Biochemist: The target is mouse NudC domain-containing protein 2.

Target sequence: SAPFEERSGVVPCGTPWGQWYQTLEEVFIEVQVPPGTRAQDIQCGLQSRHVALAVGGREILKGKLFDSTIADEGTWTLEDRKMVRIVLTKTKRDAANCWTSLLESEYAADPWVQDQMQRKLTLERFQKENPGFDFSGAEISGNYTKGGPDFSNLEK

Starting minibinder: QEEEIRRIKKYIKNKDFPESFLKQFAELMDLIKKAGGNVSAERFYINMIVIMIKKYEKMEKQQ

Predicted complex (target, then binder):
Amino acid sequence: SAPFEERSGVVPCGTPWGQWYQTLEEVFIEVQVPPGTRAQDIQCGLQSRHVALAVGGREILKGKLFDSTIADEGTWTLEDRKMVRIVLTKTKRDAANCWTSLLESEYAADPWVQDQMQRKLTLERFQKENPGFDFSGAEISGNYTKGGPDFSNLEK
Amino acid sequence: QEEEIRRIKKYIKNKDFPESFLKQFAELMDLIKKAGGNVSAERFYINMIVIMIKKYEKMEKQQ
Repeated sequence: SAPFEERSGVVPCGTPWGQWYQTLEEVFIEVQVPPGTRAQDIQCGLQSRHVALAVGGREILKGKLFDSTIADEGTWTLEDRKMVRIVLTKTKRDAANCWTSLLESEYAADPWVQDQMQRKLTLERFQKENPGFDFSGAEISGNYTKGGPDFSNLEK
Repeated sequence: QEEEIRRIKKYIKNKDFPESFLKQFAELMDLIKKAGGNVSAERFYINMIVIMIKKYEKMEKQQ
């Protein structure tokens, strides 16, 4: 399939049941369900460090989250009768808190996806904290191999 | 890489950057360390530091 969007949207991590992705403050879990699934068919438990989801009595995912979330802010919805979307709020919202997997032991991002997630979160955090800065050039390589750092003019 | 980082650290040490800049600089340095061995990622974070330095120097001159 097509690669993820650069500098826009989200960087999803694919799973057998759908995908998950994150922002600075939230984690999103999107689970495909059979057509005709109704909200009463969904059993979803959201705790600070644990998630459990079953659809029609069949366990889809269950385990200890990578890091803590705020249990009272966790929500789920059945969207368009074909997807369950879970939204979790991270307890640690610092710029460097990028989840490398959804659960402690499962649904890890591969190294390329992890790198893209980290860059995306860092860029968005720094752009948000520094209004008027343009960090888009960070992805554009200069001629690093041809000399010293790009800031040599600042040392005059 | 290590030489570029050394030059950046020396430059920052010899200037009077605000505390908020230094905190963000430290965060980017941690990410560079975490990325160890991933040259592309290290370059990305170094570029962010350079952008921050150039913008702050430009803002200082305009005051």

All structures and binding outcomes here are computed, not measured.

What do the binder edits S40W and F44R do in the first round?

Structural biologist: In binder helix 3, S40 hydrogen-bonds to target R119, while F44 lies against target R119, L123, A138 and E139. The pair is predicted to weaken binding. W40 finds no steady partner. R44 forms salt bridges with target D115 and E139, but leaves L123 and sits near the positive R119. Either edit could be responsible, and the start remains our baseline.

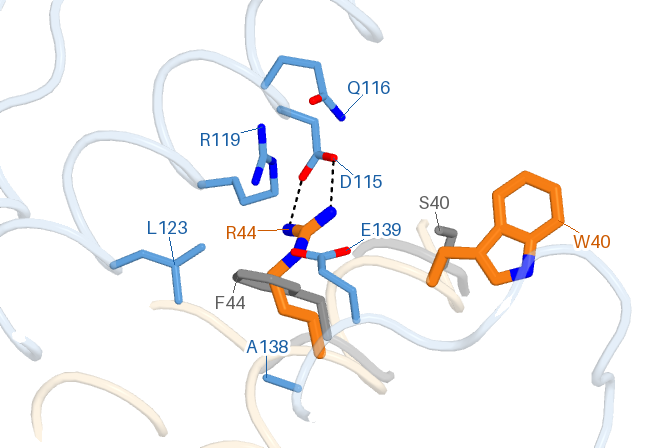
S40W and F44R, with old side chains gray, new ones orange and target residues, including D115, R119 and E139, blue. Only one of the repeated predictions is pictured each time, with dashes for its possible hydrogen bonds; the text follows the consensus of the predictions, so the two can differ.

Biochemist: What about I8V, S40G and R43M together?

Structural biologist: I8, in helix 1, touches target F151, S40 bonds to target R119, and R43 has no steady partner. This variant is far less likely to bind, by the model. No reliable pose emerges, so contacts cannot explain why.

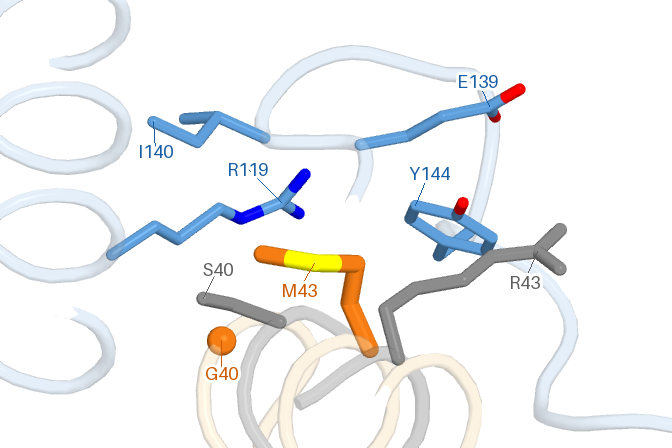
R43M and S40G near target R119 and Y144, with the old binder overlaid on the new pose.

Biochemist: And I8V alone?

Structural biologist: Shortening this neighbor of target F151 leaves predicted affinity about the same. Valine still reaches the ring, apparently well enough. The baseline stays.

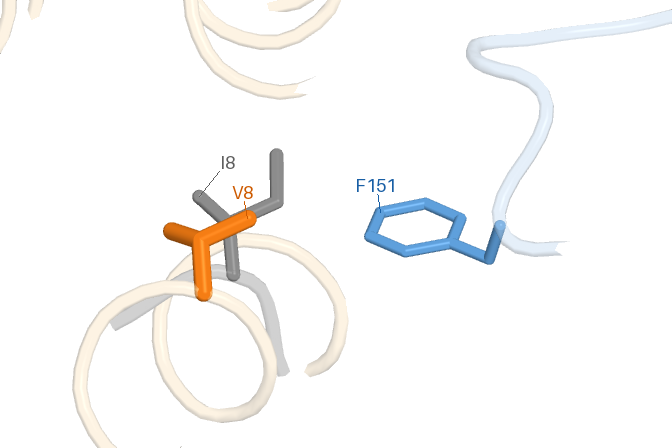
I8V beside target F151.

Biochemist: And S40G alone?

Structural biologist: This removes the hydroxyl that bonds to target R119, with little expected effect on binding. Glycine only grazes R119, suggesting the bond is dispensable here. The edit is not kept.

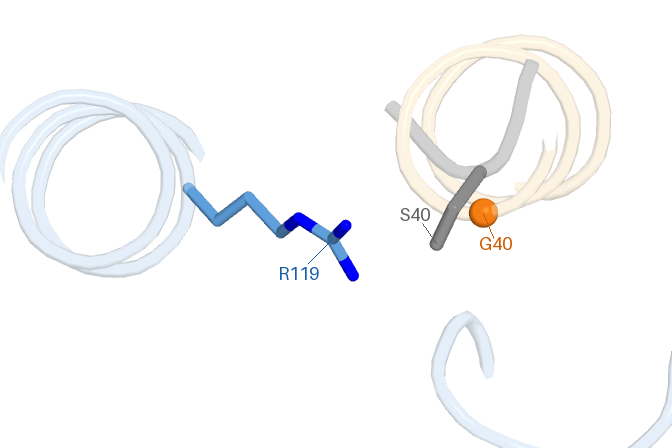
S40G beside target R119.

Biochemist: How about E27W and L28I, in helix 2?

Structural biologist: E27 forms a salt bridge with target R125, and L28 touches target F126. The pair is expected to reduce affinity. I28 keeps its contact, W27 spreads over target A96, T122, R125 and F126, and the binder shifts. The extra packing may not repay the lost salt bridge.

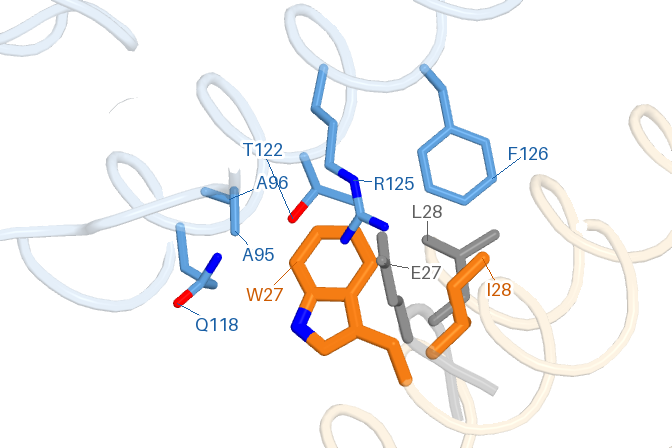
E27W and L28I near target T122, R125 and F126.

Biochemist: What does Q24V do?

Structural biologist: Q24, also in helix 2, rests on target F126 and hydrogen-bonds to E129 and N130. The variant is expected to be a much weaker binder. Valine still touches F126 but cannot make those bonds, which probably help position the binder. The pose moves, and binder I8 and Y11 lose their contacts.

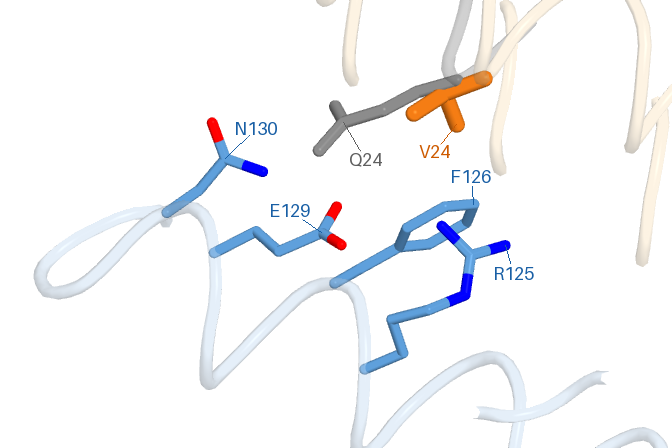
Q24V near target F126, E129 and N130.

Biochemist: And a round with I8V, A41L and E57L?

Structural biologist: I8 touches target F151, A41 skims target D115 and R119, and E57 has no steady partner. Predicted binding hardly changes, so the baseline stands. V8 retains F151, and L57 brushes target L154. L41 reaches target Q118 as binder L31 loses it, perhaps an even trade.

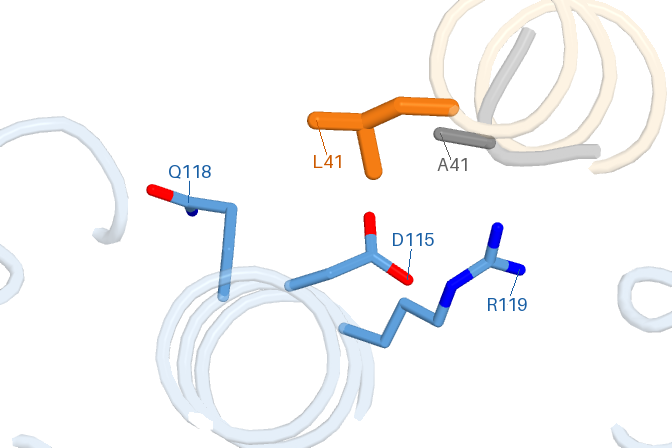
A41L near target D115, Q118 and R119.

Biochemist: What if I8V and S40G are paired?

Structural biologist: The original residues contact target F151 and R119, respectively. Modelled affinity is again similar, and neither edit is kept. Both replacements make only glancing contacts, but binder E4 picks up target Y144 and F151, possibly compensating.

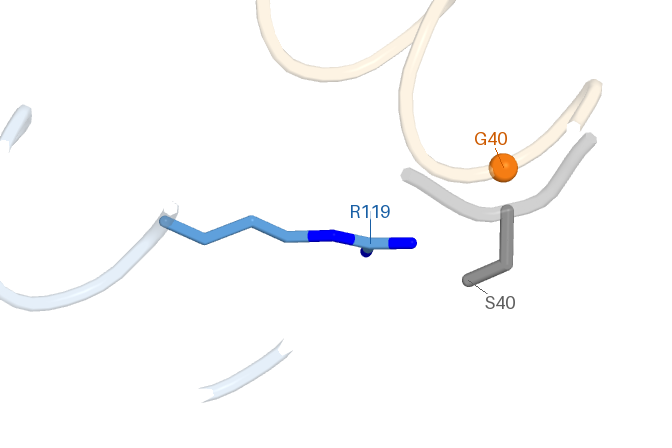
S40G next to target R119.

Biochemist: And Y11F with S40G?

Structural biologist: Y11, in helix 1, lies against target F151 and L154, and S40 bonds to target R119. Binding is predicted to stay level, leaving the baseline in place. G40 makes only faint contacts, while F11 meets target L154 and E155, so the tyrosine hydroxyl seems unnecessary.

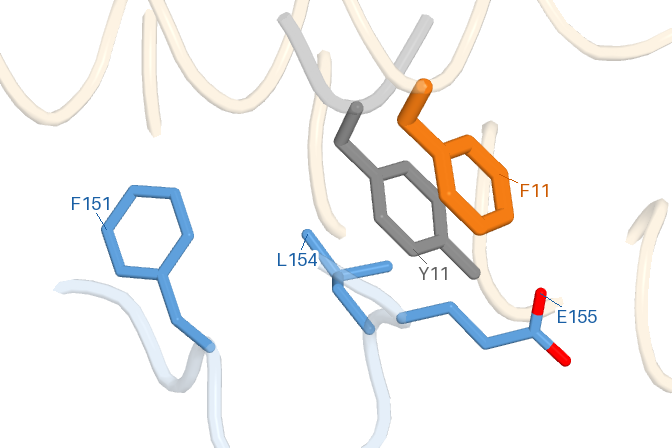
Y11F near target F151, L154 and E155.

Biochemist: What happens with F44N, I51Y and Y56Q?

Structural biologist: F44 covers the target patch around L123, I51 sits against target F135, G137 and A138, and Y56 has no steady partner. These edits are predicted to weaken binding greatly. The pose shifts, with N44 bonding to target E6, Y51 meeting target N130, G132 and F133, and Q56 unengaged. Disrupted hydrophobic packing is a plausible cause, though no edit is isolated.

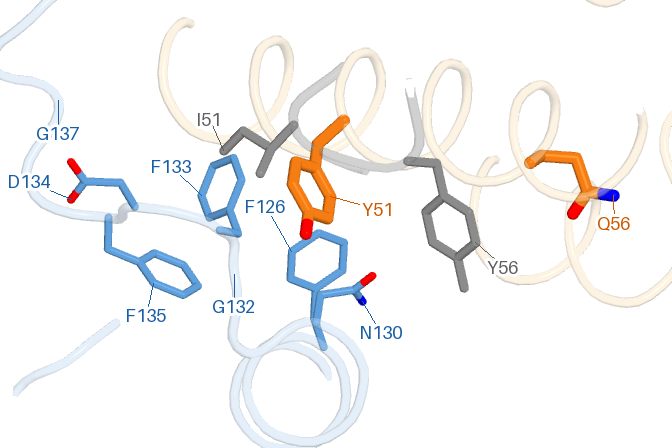
I51Y and Y56Q near target N130, F133 and F135.

Biochemist: What about F44W?

Structural biologist: F44 spans target R119, L123, A138 and E139. The swap is expected to leave affinity much as it is, and is not adopted. Tryptophan keeps those contacts and adds target T122, which binder Y45 loses. Either aromatic ring seems to suit this patch.

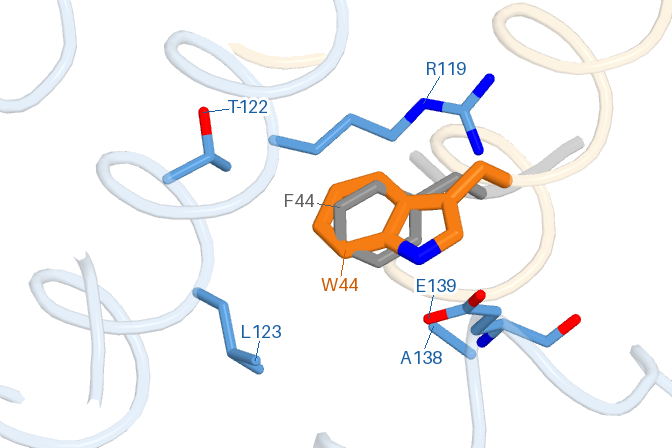
F44W among target R119, T122, L123, A138 and E139.

Biochemist: And S40G with R43M?

Structural biologist: S40 bonds to target R119, while R43 lacks a steady contact. The pair is expected to enhance affinity slightly and becomes the baseline. G40 skims the target, and M43 lies against target Y144. Since S40G alone is neutral, methionine's nonpolar contact with that ring probably helps. The contacts do not explain why including I8V fares so badly in the second round.

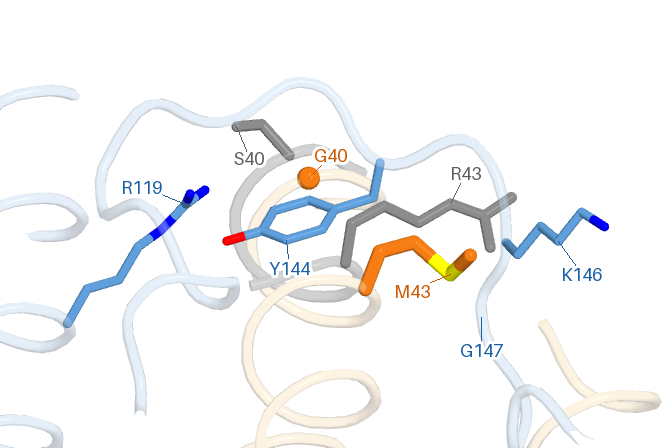
R43M and S40G near target R119 and Y144.

Biochemist: From that baseline, what does K55S do?

Structural biologist: K55, in helix 3, leans on target F133. The edit is predicted to strengthen binding and is carried forward. Serine keeps that contact and hydrogen-bonds to the backbone of target D134. A short polar side chain probably fits closer against this loop.

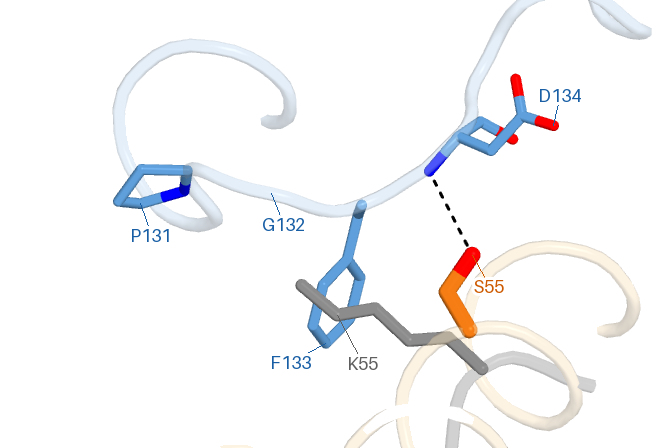
K55S beside target F133 and D134.

Biochemist: And Y11V?

Structural biologist: In this baseline, Y11 touches target L154. Predicted affinity is essentially unchanged, so tyrosine stays. Valine also reaches L154, suggesting that a small hydrophobic group suffices.

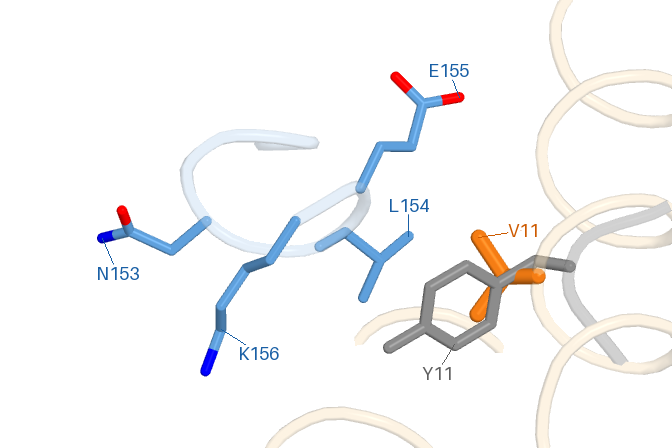
Y11V near target L154 and E155.

Biochemist: How do E4W, M52I and S55I fare?

Structural biologist: E4 touches target F151, M52 nestles among target F126, N130, F133 and F135, and S55 bonds to target D134. The model makes this variant far less likely to bind and cannot place it reliably. Isoleucine lacks serine's hydroxyl and methionine's flexibility, but any of the edits could be responsible.

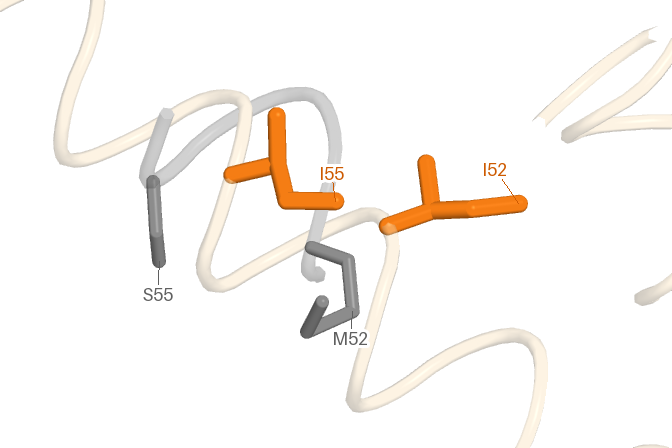
M52I and S55I, with the old binder overlaid on the new pose and no target residue close enough to draw.

Biochemist: What about G40S, restoring the serine?

Structural biologist: G40 lightly brushes target R119, G142, N143 and Y144. The reversal is expected to reduce affinity sharply, and no dependable pose results. Serine is tolerated in the starting design, so context seems to matter. Perhaps the binder with M43 and S55 leaves it less room.

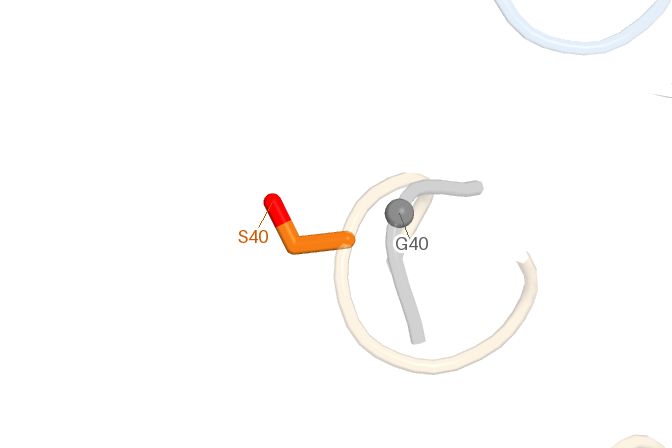
G40S, with the old binder superimposed on the new pose and no target residue within drawing distance.

Biochemist: And Q24K?

Structural biologist: Q24 touches target F126 and bonds to E129 and N130. Lysine is predicted to weaken binding severely, with no trustworthy pose to inspect. Taken with Q24V, this suggests the site prefers an amide, which both donates and accepts hydrogen bonds, even over a positive charge near target E129.

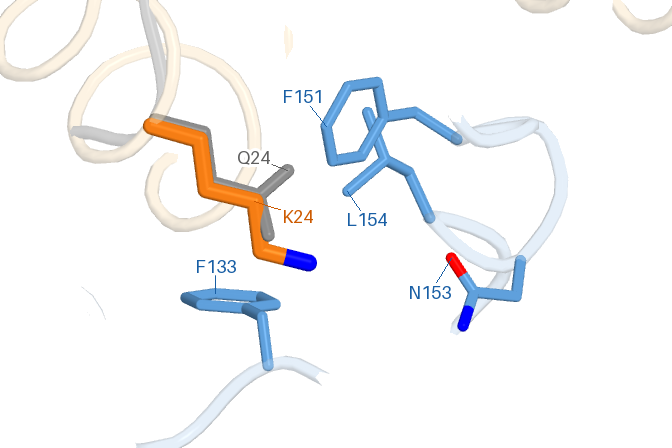
Q24K with target F133, F151 and L154, the old binder overlaid on the new pose.

Biochemist: What about Y11V, K15R and A41M?

Structural biologist: Y11 touches target L154, K15 sits unengaged in a binder loop, and A41 skims target D115 and R119. This variant is expected to be a stronger binder and becomes the baseline. V11 meets target L154 and E155, R15 bonds to the L154 backbone, and M41 rests against target D115, Q118 and R119. Y11V alone is neutral, so the longer reach of R15, M41 or both probably helps.

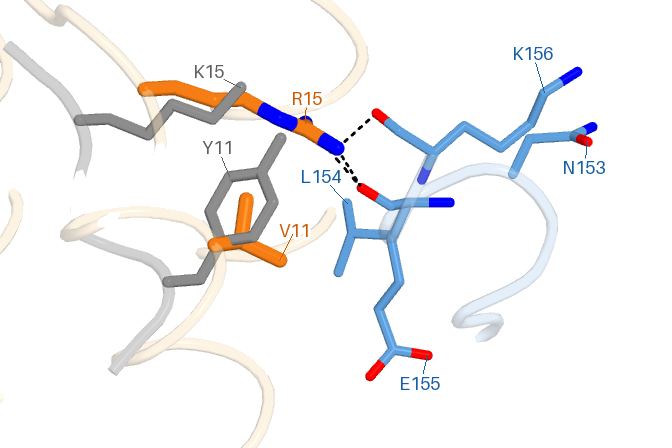
Y11V and K15R near target L154 and E155.

Biochemist: And M41L?

Structural biologist: M41 stretches along the target helix at D115, Q118 and R119. The edit is expected to reduce affinity and is dropped. Leucine only grazes those residues, so methionine's longer, unbranched chain probably fits better.

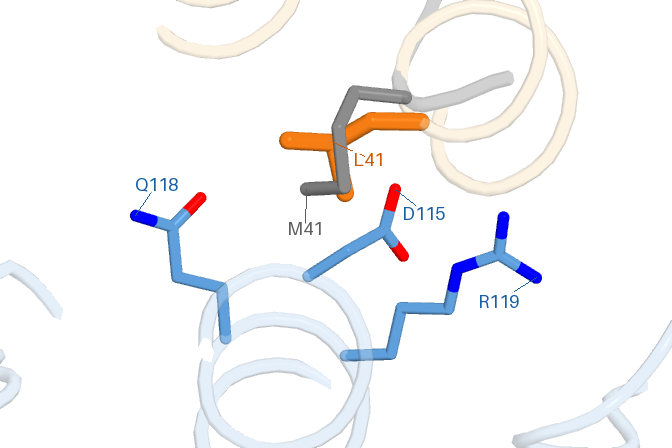
M41L beside target D115, Q118 and R119.

Biochemist: Which design ranks highest overall?

Structural biologist: The one carrying Y11V, K15R, S40G, A41M, R43M and K55S, which is expected to be a much stronger binder than the start.

Its sequence: QEEEIRRIKKVIKNRDFPESFLKQFAELMDLIKKAGGNVGMEMFYINMIVIMIKSYEKMEKQQ

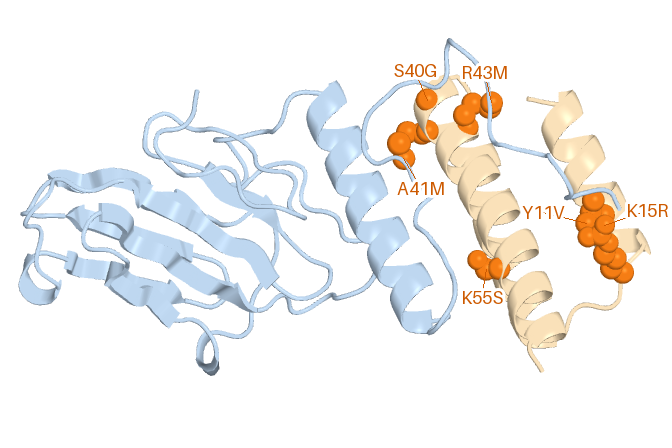
The final complex, with the target pale blue, the binder pale orange and side chains that differ from the start as orange spheres.

Biochemist: So what does this target want from a binder?

Structural biologist: The predictions favor a largely hydrophobic face on helix 3: methionine at 41 against the target helix, methionine at 43 against target Y144, and an aromatic ring at 44. Binder M48, I51 and M52 cover the target patch of F126, F133 and F135, though none is varied alone. Small residues suit the flanks, with glycine at 40 in this context and serine at 55 bonding to the target backbone.

On helix 2, they favor glutamine at 24 and, less certainly, glutamate at 27 opposite target R125. Modest hydrophobic residues at 8 and 11 suffice against target F151 and L154, and arginine at 15 may add a useful backbone bond.

They disfavor valine or lysine at 24, leucine in place of M41, and restoring S40 once M43 and S55 are present. Combinations that make position 44 polar also fare poorly, as does I8V with S40G and R43M, so an edit that looks harmless alone needs checking in each new combination.